Design review of a nanobody against an AbiEii/AbiGii family toxin

The surface that the binder covers is a mostly helical patch on a bacterial nucleotidyl transferase of the AbiEii/AbiGii toxin family, taking in the N-terminus of the chain and a short loop beside the helices. The binder is a nanobody (VHH). All structures and binding effects described here are computed, and none has been measured.

Target sequence: MIQLDEILQDIEATSDLLERGVKLAGAVSKVFADAGHELVVVGGSAVEIYTEGAYMSGDIDFCRRNLAPIPLRQAQDIMSLLGATGGPRSWKVAGLYIDLLGLLENESLAPCRTIDTPYGPVTVMPPELVLVERALSAFYPQVSQDARDVAQKMLVACISGCTPVDWEEIDRLASLPEFNIKDELALLKKETEDELKKNN

Starting nanobody: QVQLVETGGGLVQPGGSLRLSCTASGFSVSIFFMTWYRQAPGKQRELVAVIDPGDDSTNYTDSVRGRFTISRDNTKNMVYLQMNSLKPEDTAVYYCNVGSWLSWGQGTQVTVSS

Computed backbone of the complex, before any changes:
């Protein structure tokens, strides 16, 4: 077993940003799990993982899975073991930025995925839900080209099979009142399929 | 420096008792699952007892349930394993740990023989 100091040194020495982020997510998830707190990677970090770095996030965003909030002093103690600075929401660890957000919303809508890392398993927001939420961001509250580009990178990963998804589940989620994005997602998917046929 | 040190092992006759201690440095035992493991010669390390953070709920492997008790003292930053009704099959090196991110210590030898 590797001591935490050696783990953090390895992470700091990892030059590939995707690999470094994945290692750090594993180490952070493991230390919090050892304290009884299950974290889930969400947002742009989930996109980065599912696109295998085609999209690059600047931060690692975690939500908690447990209903009980993490006491602020306990989060500080855990992050101090990891050599972190900052808080109580945003932290710098091993040269990367981490956000500890609130409770994972919409967890019951689709099952999370688990990926293996050298320093422990990482739970990641369901790719079906990530795609639907990113499609929503592309169009609402107003059309955003940056958010559209992210949604299309996620679509490439899903269509190509790099990230296996349940398309019936995506259709179900996209139709829910919380999202109501089925037509817009179908448009983005068509555009993405057309781009892929051009053989770039 | 993050460290766990086990003490209290020894030689005891079947039916006897021992109390093992685990002294933690560099973190609080109150915030983590704290676990006792044991490793008999030629065997893989196995879980013995776990104490949960917060509410101090405990769990045990079947072979020790009812005979062993895990506890902790947050003031002294220590974890204990009270071992009663000891059997020869309890002979092992006992370790405490908090997860896969700490190196194993040297442990403490418990030997149960007549």
């Amino acid at each position: 077993m590797i001591q935490l100091d050696e783990i953090l040194q390895d992470i700091e020495a990892t030059s590939d940003l995707l690999e470094r982020g994945v290692k750090l997510a594993g180490a952070v998830s493991k230390v919090f799990a050892d304290a009884g707190h299950e974290l889930v990677v969400v947002g742009g970090s989930a996109v980065e993982i599912y696109t295998e770095g085609a999209y690059m996030s600047g931060d690692i965003d975690f939500c908690r899975r447990n209903l009980a909030p993490i006491p602020l002093r306990q989060a500080q103690d855990i992050m101090s073991l990891l050599g972190a600075t900052g808080g109580p929401r945003s932290w710098k660890v091993a040269g990367l930025y981490i956000d500890l957000l609130g409770l994972l919303e919409n967890e019951s809508l689709a099952p999370c995925r688990t990926i293996d890392t050298p320093y422990g398993p990482v739970t990641v927001m369901p790719p079906e839900l990530v795609l639907v939420e990113r499609a929503l961001s592309a169009f609402y509250p107003q059309v955003s080209q940056d958010a559209r580009d992210v949604a299309q990178k996620m679509l490439v990963a899903c269509i190509s099979g790099c990230t296996p998804v349940d398309w019936e589940e995506i259709d179900r989620l996209a139709s829910l009142p919380e999202f109501n994005i089925k037509d817009e997602l179908a448009l983005l998917k068509k555009e993405t399929e057309d781009e892929l046929k051009k053989n770039n | 420096q993050v460290q766990l040190v086990e003490t209290g092992g020894g030689l005891v006759q079947p039916g006897g008792s021992l109390r093992l201690s685990c002294t933690a440095s560099g973190f609080s035992v109150s915030i983590f699952f704290m676990t006792w493991y044991r490793q008999a010669p030629g065997k893989q390390r196995e879980l013995v007892a776990v104490i949960d953070p917060g509410d101090d709920s405990t769990n045990y492997t079947d072979s020790v349930r009812g005979r062993f008790t895990i506890s902790r003292d947050n003031t002294k930053n220590m974890v204990y394993l009270q071992m009663n009704s000891l059997k020869p099959e309890d002979t092992a090196v006992y370790y405490c740990n908090v997860g896969s991110w700490l190196s194993w210590g040297q442990g403490t030898q418990v030997t149960v023989s007549s």

Residues are numbered sequentially along each chain, not by an antibody scheme. In the starting model, the binder's CDR1 does much of the covering. F27 rests against target L81, I31 against Q74, and F32 against V31, D34, A35 and L81, while F33 lies over D34 and G36 and shares a backbone hydrogen bond with D34. In CDR3, W101 touches target L4 and V31 and hydrogen bonds to D34 and the L4 backbone. Binder S103 hydrogen bonds to target Q3, and framework W104 meets M1. Each variant is made from the running best, initially this design, and all substitutions are in the binder.

The predicted verdict on W101F/L102M, both in CDR3, is improved binding. F101 gives up the hydrogen bonds of the tryptophan but keeps target L4 and V31 and adds I7, A27 and K30. M102 only grazes target M1, much as the leucine did, and binder I31 shifts its side-chain contact from target Q74 to D77 and I78. The smaller, wholly nonpolar ring may settle better among these aliphatic groups, though the two substitutions arrive together and neither can take the credit alone. This variant becomes the running best.

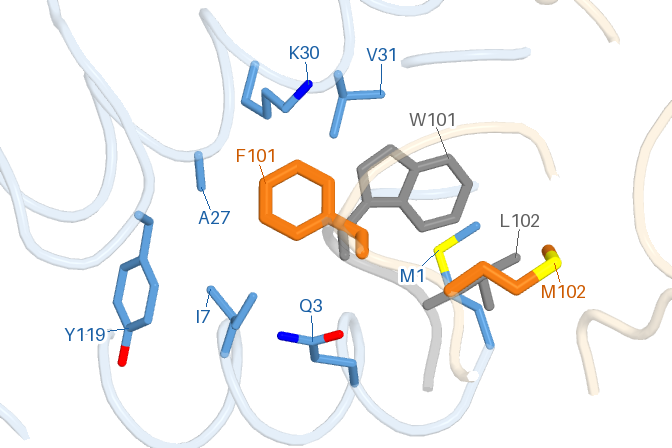
W101F/L102M near target M1, I7, A27, K30 and V31, with old side chains in gray, new ones in orange and target residues in blue. In every panel, a dashed line is a polar contact in that particular model; the text goes by what most predictions agree on, which may be fewer bonds.

Carrying F101R, the binder is predicted to form a far weaker interaction with the target than the running best does. The phenylalanine sits among target L4, I7, A27, K30 and V31, whereas the arginine variant cannot be placed reliably on the target at all. A positive charge is probably costly in such a nonpolar site, especially beside K30.

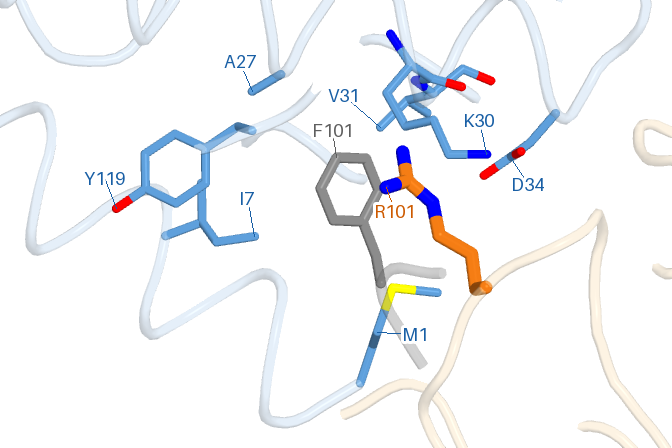
F101R laid onto the earlier design's pose, with target I7, A27, K30, V31 and D34.

Relative to the running best, F33E in CDR1 is expected to bind far worse. F33 supplies a backbone hydrogen bond to target D34 and covers G36, and with glutamate there the model finds no dependable arrangement. Repulsion from D34 could contribute, but so could simple loss of the ring.

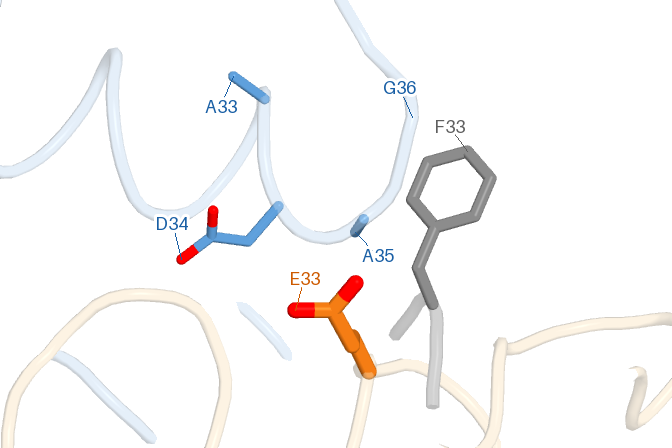
F33E beside target A33, D34, A35 and G36.

For the neighboring substitution F32L, the computed verdict is reduced binding. Leucine still reaches target D34 and A35 but loses V31 and L81. New contacts elsewhere, from binder I31 to Q74, P53 to A35 and F101 to Y119, do not make up the difference. The phenyl ring appears to span the gap between two target helices, which the shorter leucine cannot do.

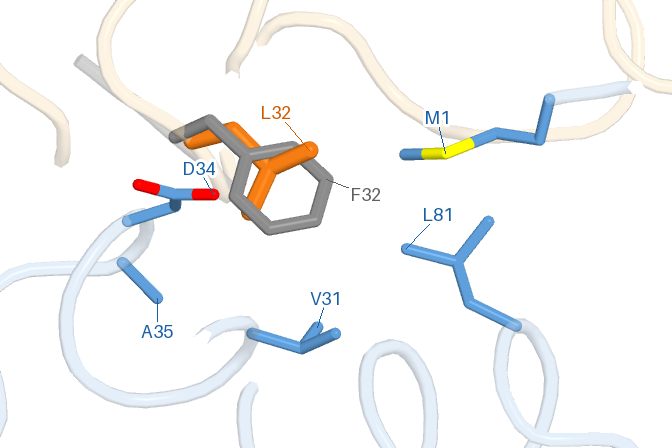
F32L with target V31, D34, A35 and L81.

With S100D/F101R in CDR3, the modelled interaction is far weaker than that of the running best. S100 only brushes target K30 and D34, F101 occupies the nonpolar site, and replacing both leaves the binder's placement unresolved. Since F101R alone has a similar effect, this shows only that the aspartate does not rescue it.

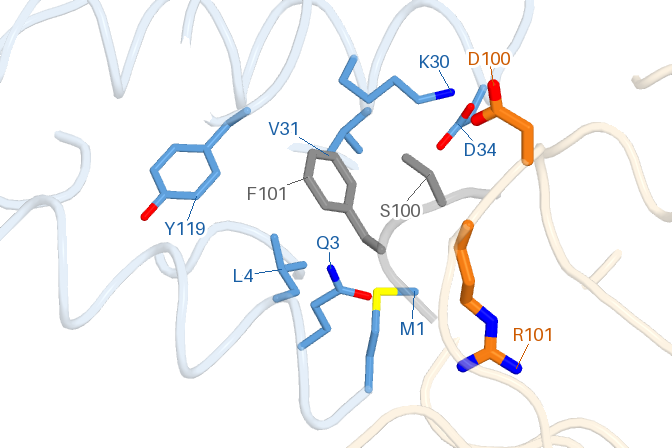
S100D/F101R laid onto the earlier design's pose, near target L4, K30, V31 and D34.

The CDR1 pair I31K/F32Y is predicted to bind far worse than the running best. Before the change, binder I31 leans on target D77 and I78 and hydrogen bonds to Q74 through its backbone, while F32 reaches V31 and L81. Afterward, no trustworthy complex emerges. Lysine might in principle pair with D77, but both substitutions add polar groups to largely nonpolar contacts, and either could be responsible.

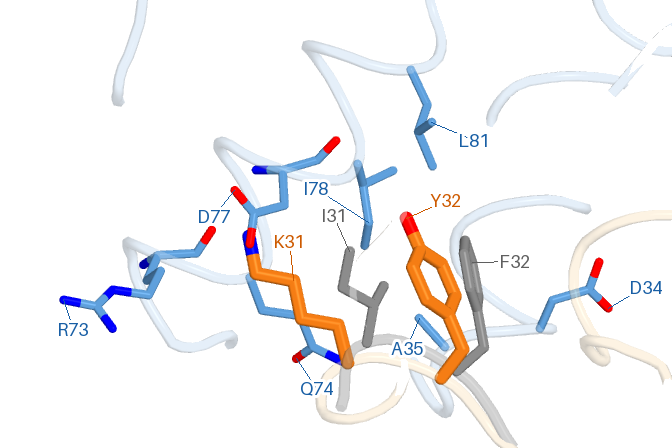
I31K/F32Y laid onto the earlier design's pose, with target D34, A35, Q74, D77, I78 and L81.

The verdict on F101M is a predicted reduction in binding. Methionine retains only target V31, giving up L4, I7, A27 and K30. Hydrophobicity alone therefore seems insufficient here: a flexible chain probably fills the site less well than a flat, rigid ring.

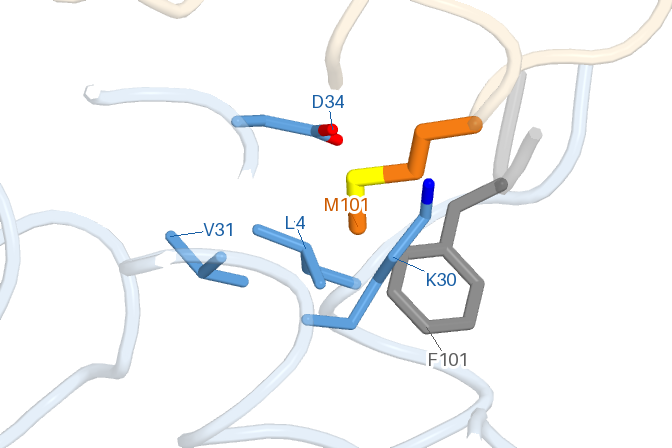
F101M with the old binder laid onto the new pose, showing target L4, K30, V31 and D34.

Carrying F33S, the binder forms a computed interaction far weaker than that of the running best. The model no longer settles on a placement, so neither the backbone bond to target D34 nor the cover over G36 can be confirmed. Serine is uncharged, which suggests that losing the phenylalanine matters in itself and that F33E need not be explained by repulsion.

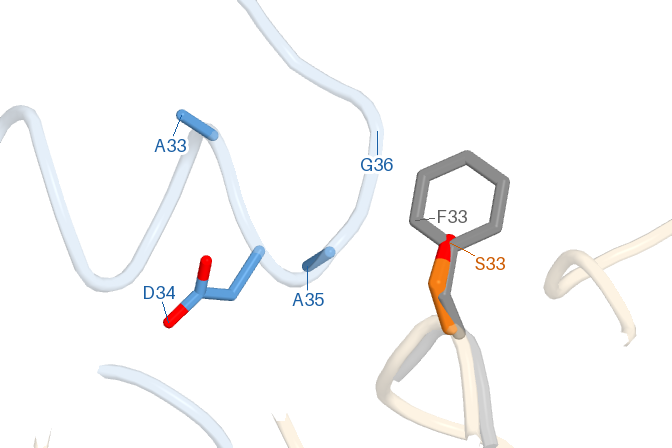
F33S beside target A33, D34, A35 and G36.

Relative to the running best, F27I in CDR1 is expected to bind worse. Isoleucine touches target L81 just as phenylalanine does, so the local contacts do not explain the result. Binder I31 does trade target D77 and I78 for Q74, and F101 picks up Y119, so the ring may help to set how the loop lies.

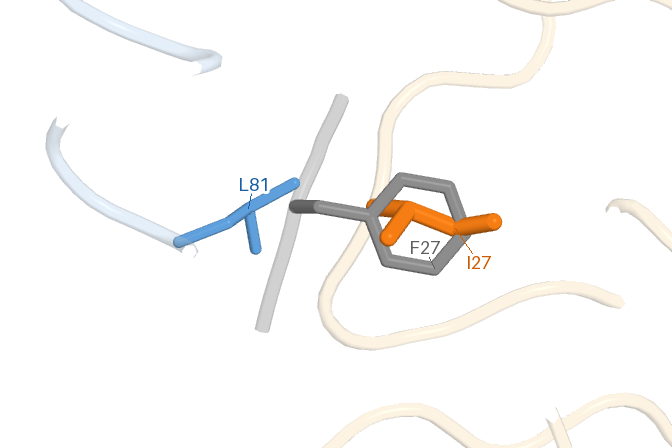
F27I next to target L81.

The modelled verdict on F33L/F101Y is greatly reduced binding. Both substitutions are conservative, yet the variant has no reliable placement in which to compare the contacts with target D34, G36 and the site around I7. Leucine removes the ring at 33, while tyrosine brings a hydroxyl into nonpolar surroundings at 101. Their effects cannot be separated.

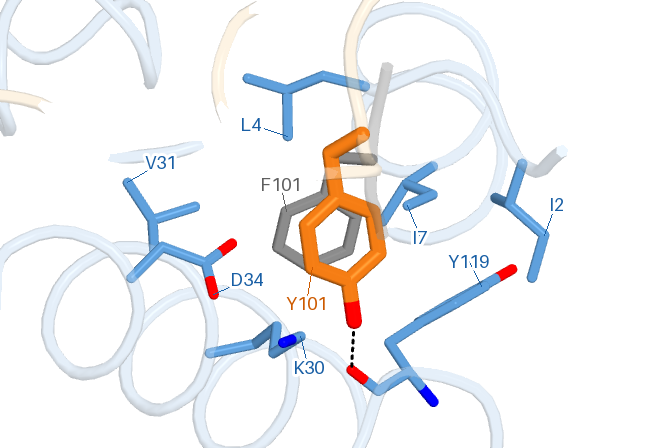
The F101Y substitution of this variant, with target L4, I7, K30, V31, D34 and Y119.

With F33A/P53T, the binder's predicted interaction is far weaker than that of the running best. P53, in CDR2, lies only at the fringe of target A35 and Q74, and F33 sits against D34 and G36. The variant's position on the target is left uncertain. Loss of the ring would fit the other results at 33, although removing a proline could also loosen CDR2.

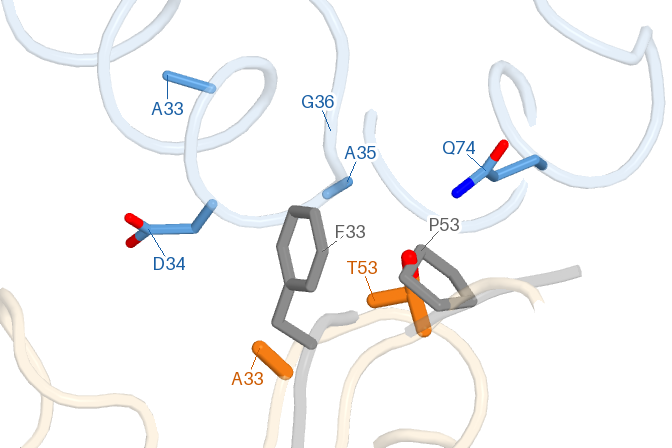
F33A/P53T near target D34, A35, G36 and Q74.

On its own, S100D is computed to bind far worse than the running best. The serine makes only glancing contact with target K30 and D34, yet aspartate leaves the model without a credible complex. Any attraction to K30 is perhaps outweighed by the nearness of D34 and the cost of burying a charge. A position that makes little contact can still be sensitive to what is put there.

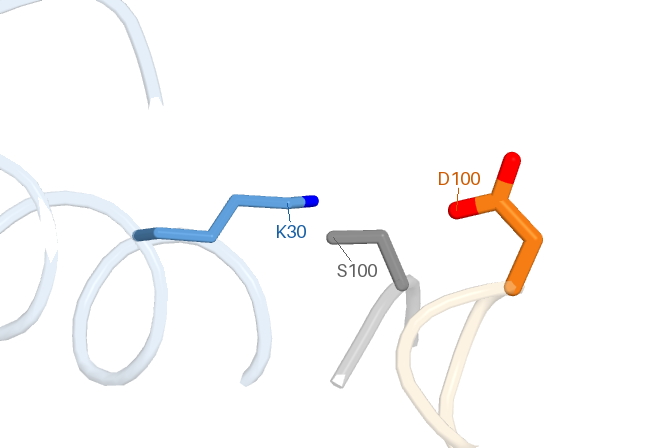
S100D laid onto the earlier design's pose, beside target K30.

The predicted verdict on F32L/F101W, which restores the starting tryptophan, is greatly reduced binding. The running best has phenylalanines on either side of target V31, and without them the binder cannot be positioned with any certainty. F32L alone is less damaging, which suggests that phenylalanine suits position 101 better than tryptophan, at least alongside L32.

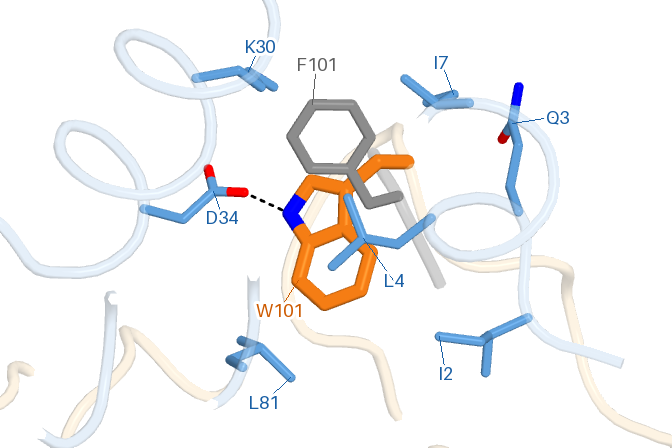
The F101W substitution of this variant, with target L4, I7, K30 and D34.

Carrying F101H, the binder forms a modelled interaction weaker than that of the running best. Histidine holds no consistent contact with the target, where phenylalanine meets L4, I7, A27, K30 and V31, and binder I31 also lets go of D77 and I78. A ring is apparently not enough if it is small and polar.

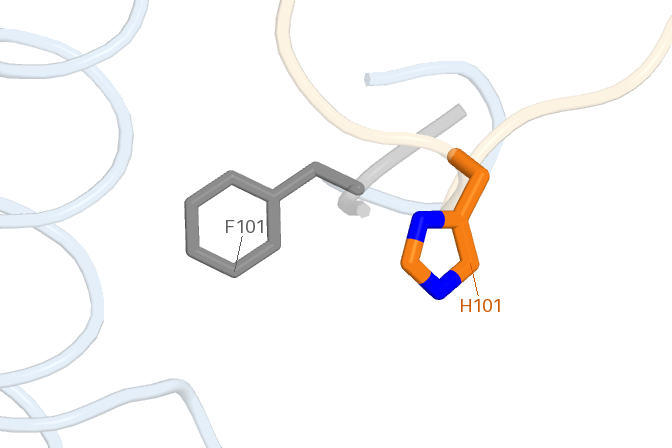
F101H with the old binder laid onto the new pose, and no target residue close enough to be drawn.

Relative to the running best, S100L is predicted to bind better. Where serine only skims target K30 and D34, leucine nestles against V31 and L81 and gains a backbone hydrogen bond to D34. Binder F101 exchanges target V31 for Y119, and binder I31 loses I78 but gains Q74. Leucine seems to fill unused nonpolar space beside F32, which would also help explain the poor showing of aspartate. The substitution is carried forward, and this variant becomes the running best.

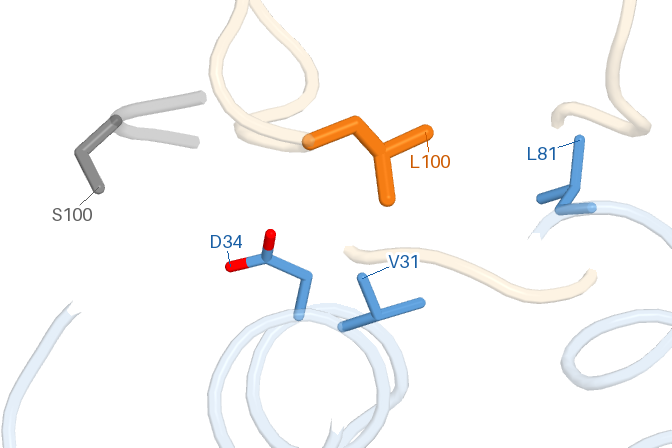
S100L with the old binder laid onto the new pose, showing target V31, D34 and L81.

For F33A/S103T, the computed verdict is greatly reduced binding. A33 keeps the backbone hydrogen bond to target D34 but no longer covers G36. In CDR3, T103 loses the serine's backbone bond and close contact with target M1, and only brushes M1 and Q3. Binder P53 gains contact with A35, which does not compensate. Either substitution may be responsible, but keeping the D34 bond is not enough to preserve predicted binding.

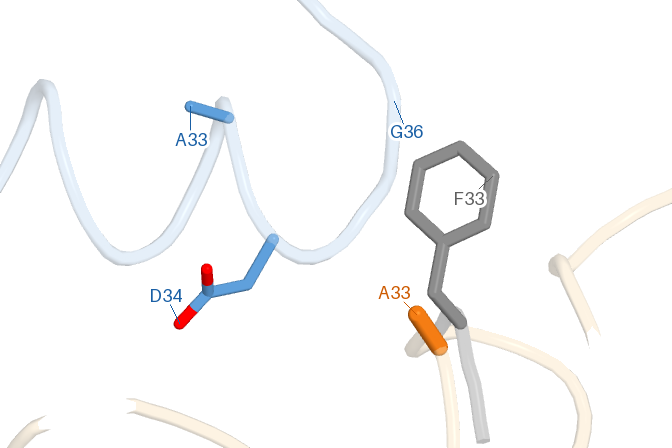
The F33A substitution of this variant, with target A33, D34 and G36.

The best design overall carries S100L/W101F/L102M. It is predicted to bind far better than the starting nanobody, and its modelled interface is moderately confident.

Final nanobody: QVQLVETGGGLVQPGGSLRLSCTASGFSVSIFFMTWYRQAPGKQRELVAVIDPGDDSTNYTDSVRGRFTISRDNTKNMVYLQMNSLKPEDTAVYYCNVGLFMSWGQGTQVTVSS

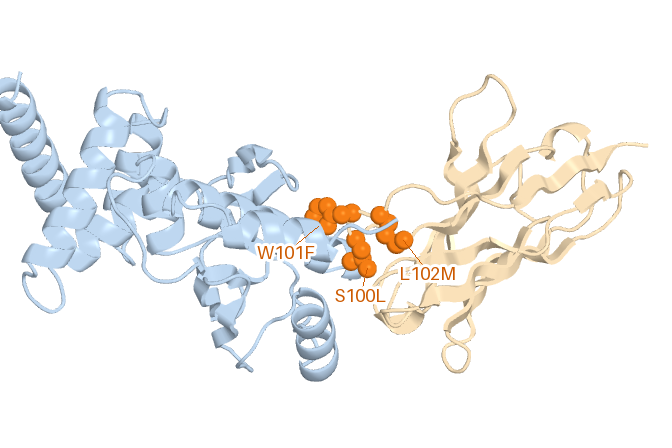
The whole final complex, with the target in pale blue, the binder in pale orange and the side chains that differ from the start as orange spheres.

On this target, the predictions favor well-fitted nonpolar side chains, with hydrogen bonds supplied by the binder's backbone. Binder position 101 does best as phenylalanine, against target L4, I7, A27, K30 and Y119. Leucine at 100 and phenylalanine at 32 share target V31 and L81, with F32 also reaching D34, A35 and I78, and phenylalanine is preferred to isoleucine at 27, beside L81. F33 is worth keeping over target G36: every variant that replaces it is predicted to bind far worse, though its modest contacts do not fully explain why. Backbone bonds run from binder F33 and L100 to target D34, from I31 to Q74 and from S103 to M1. I31 and S103 are changed only in pairs, so their side-chain needs remain open, as does the value of M102. The predictions argue against aspartate at 100 or arginine at 101, despite the charged target residues nearby, and against trading the interface phenylalanines for smaller, more flexible or more polar side chains.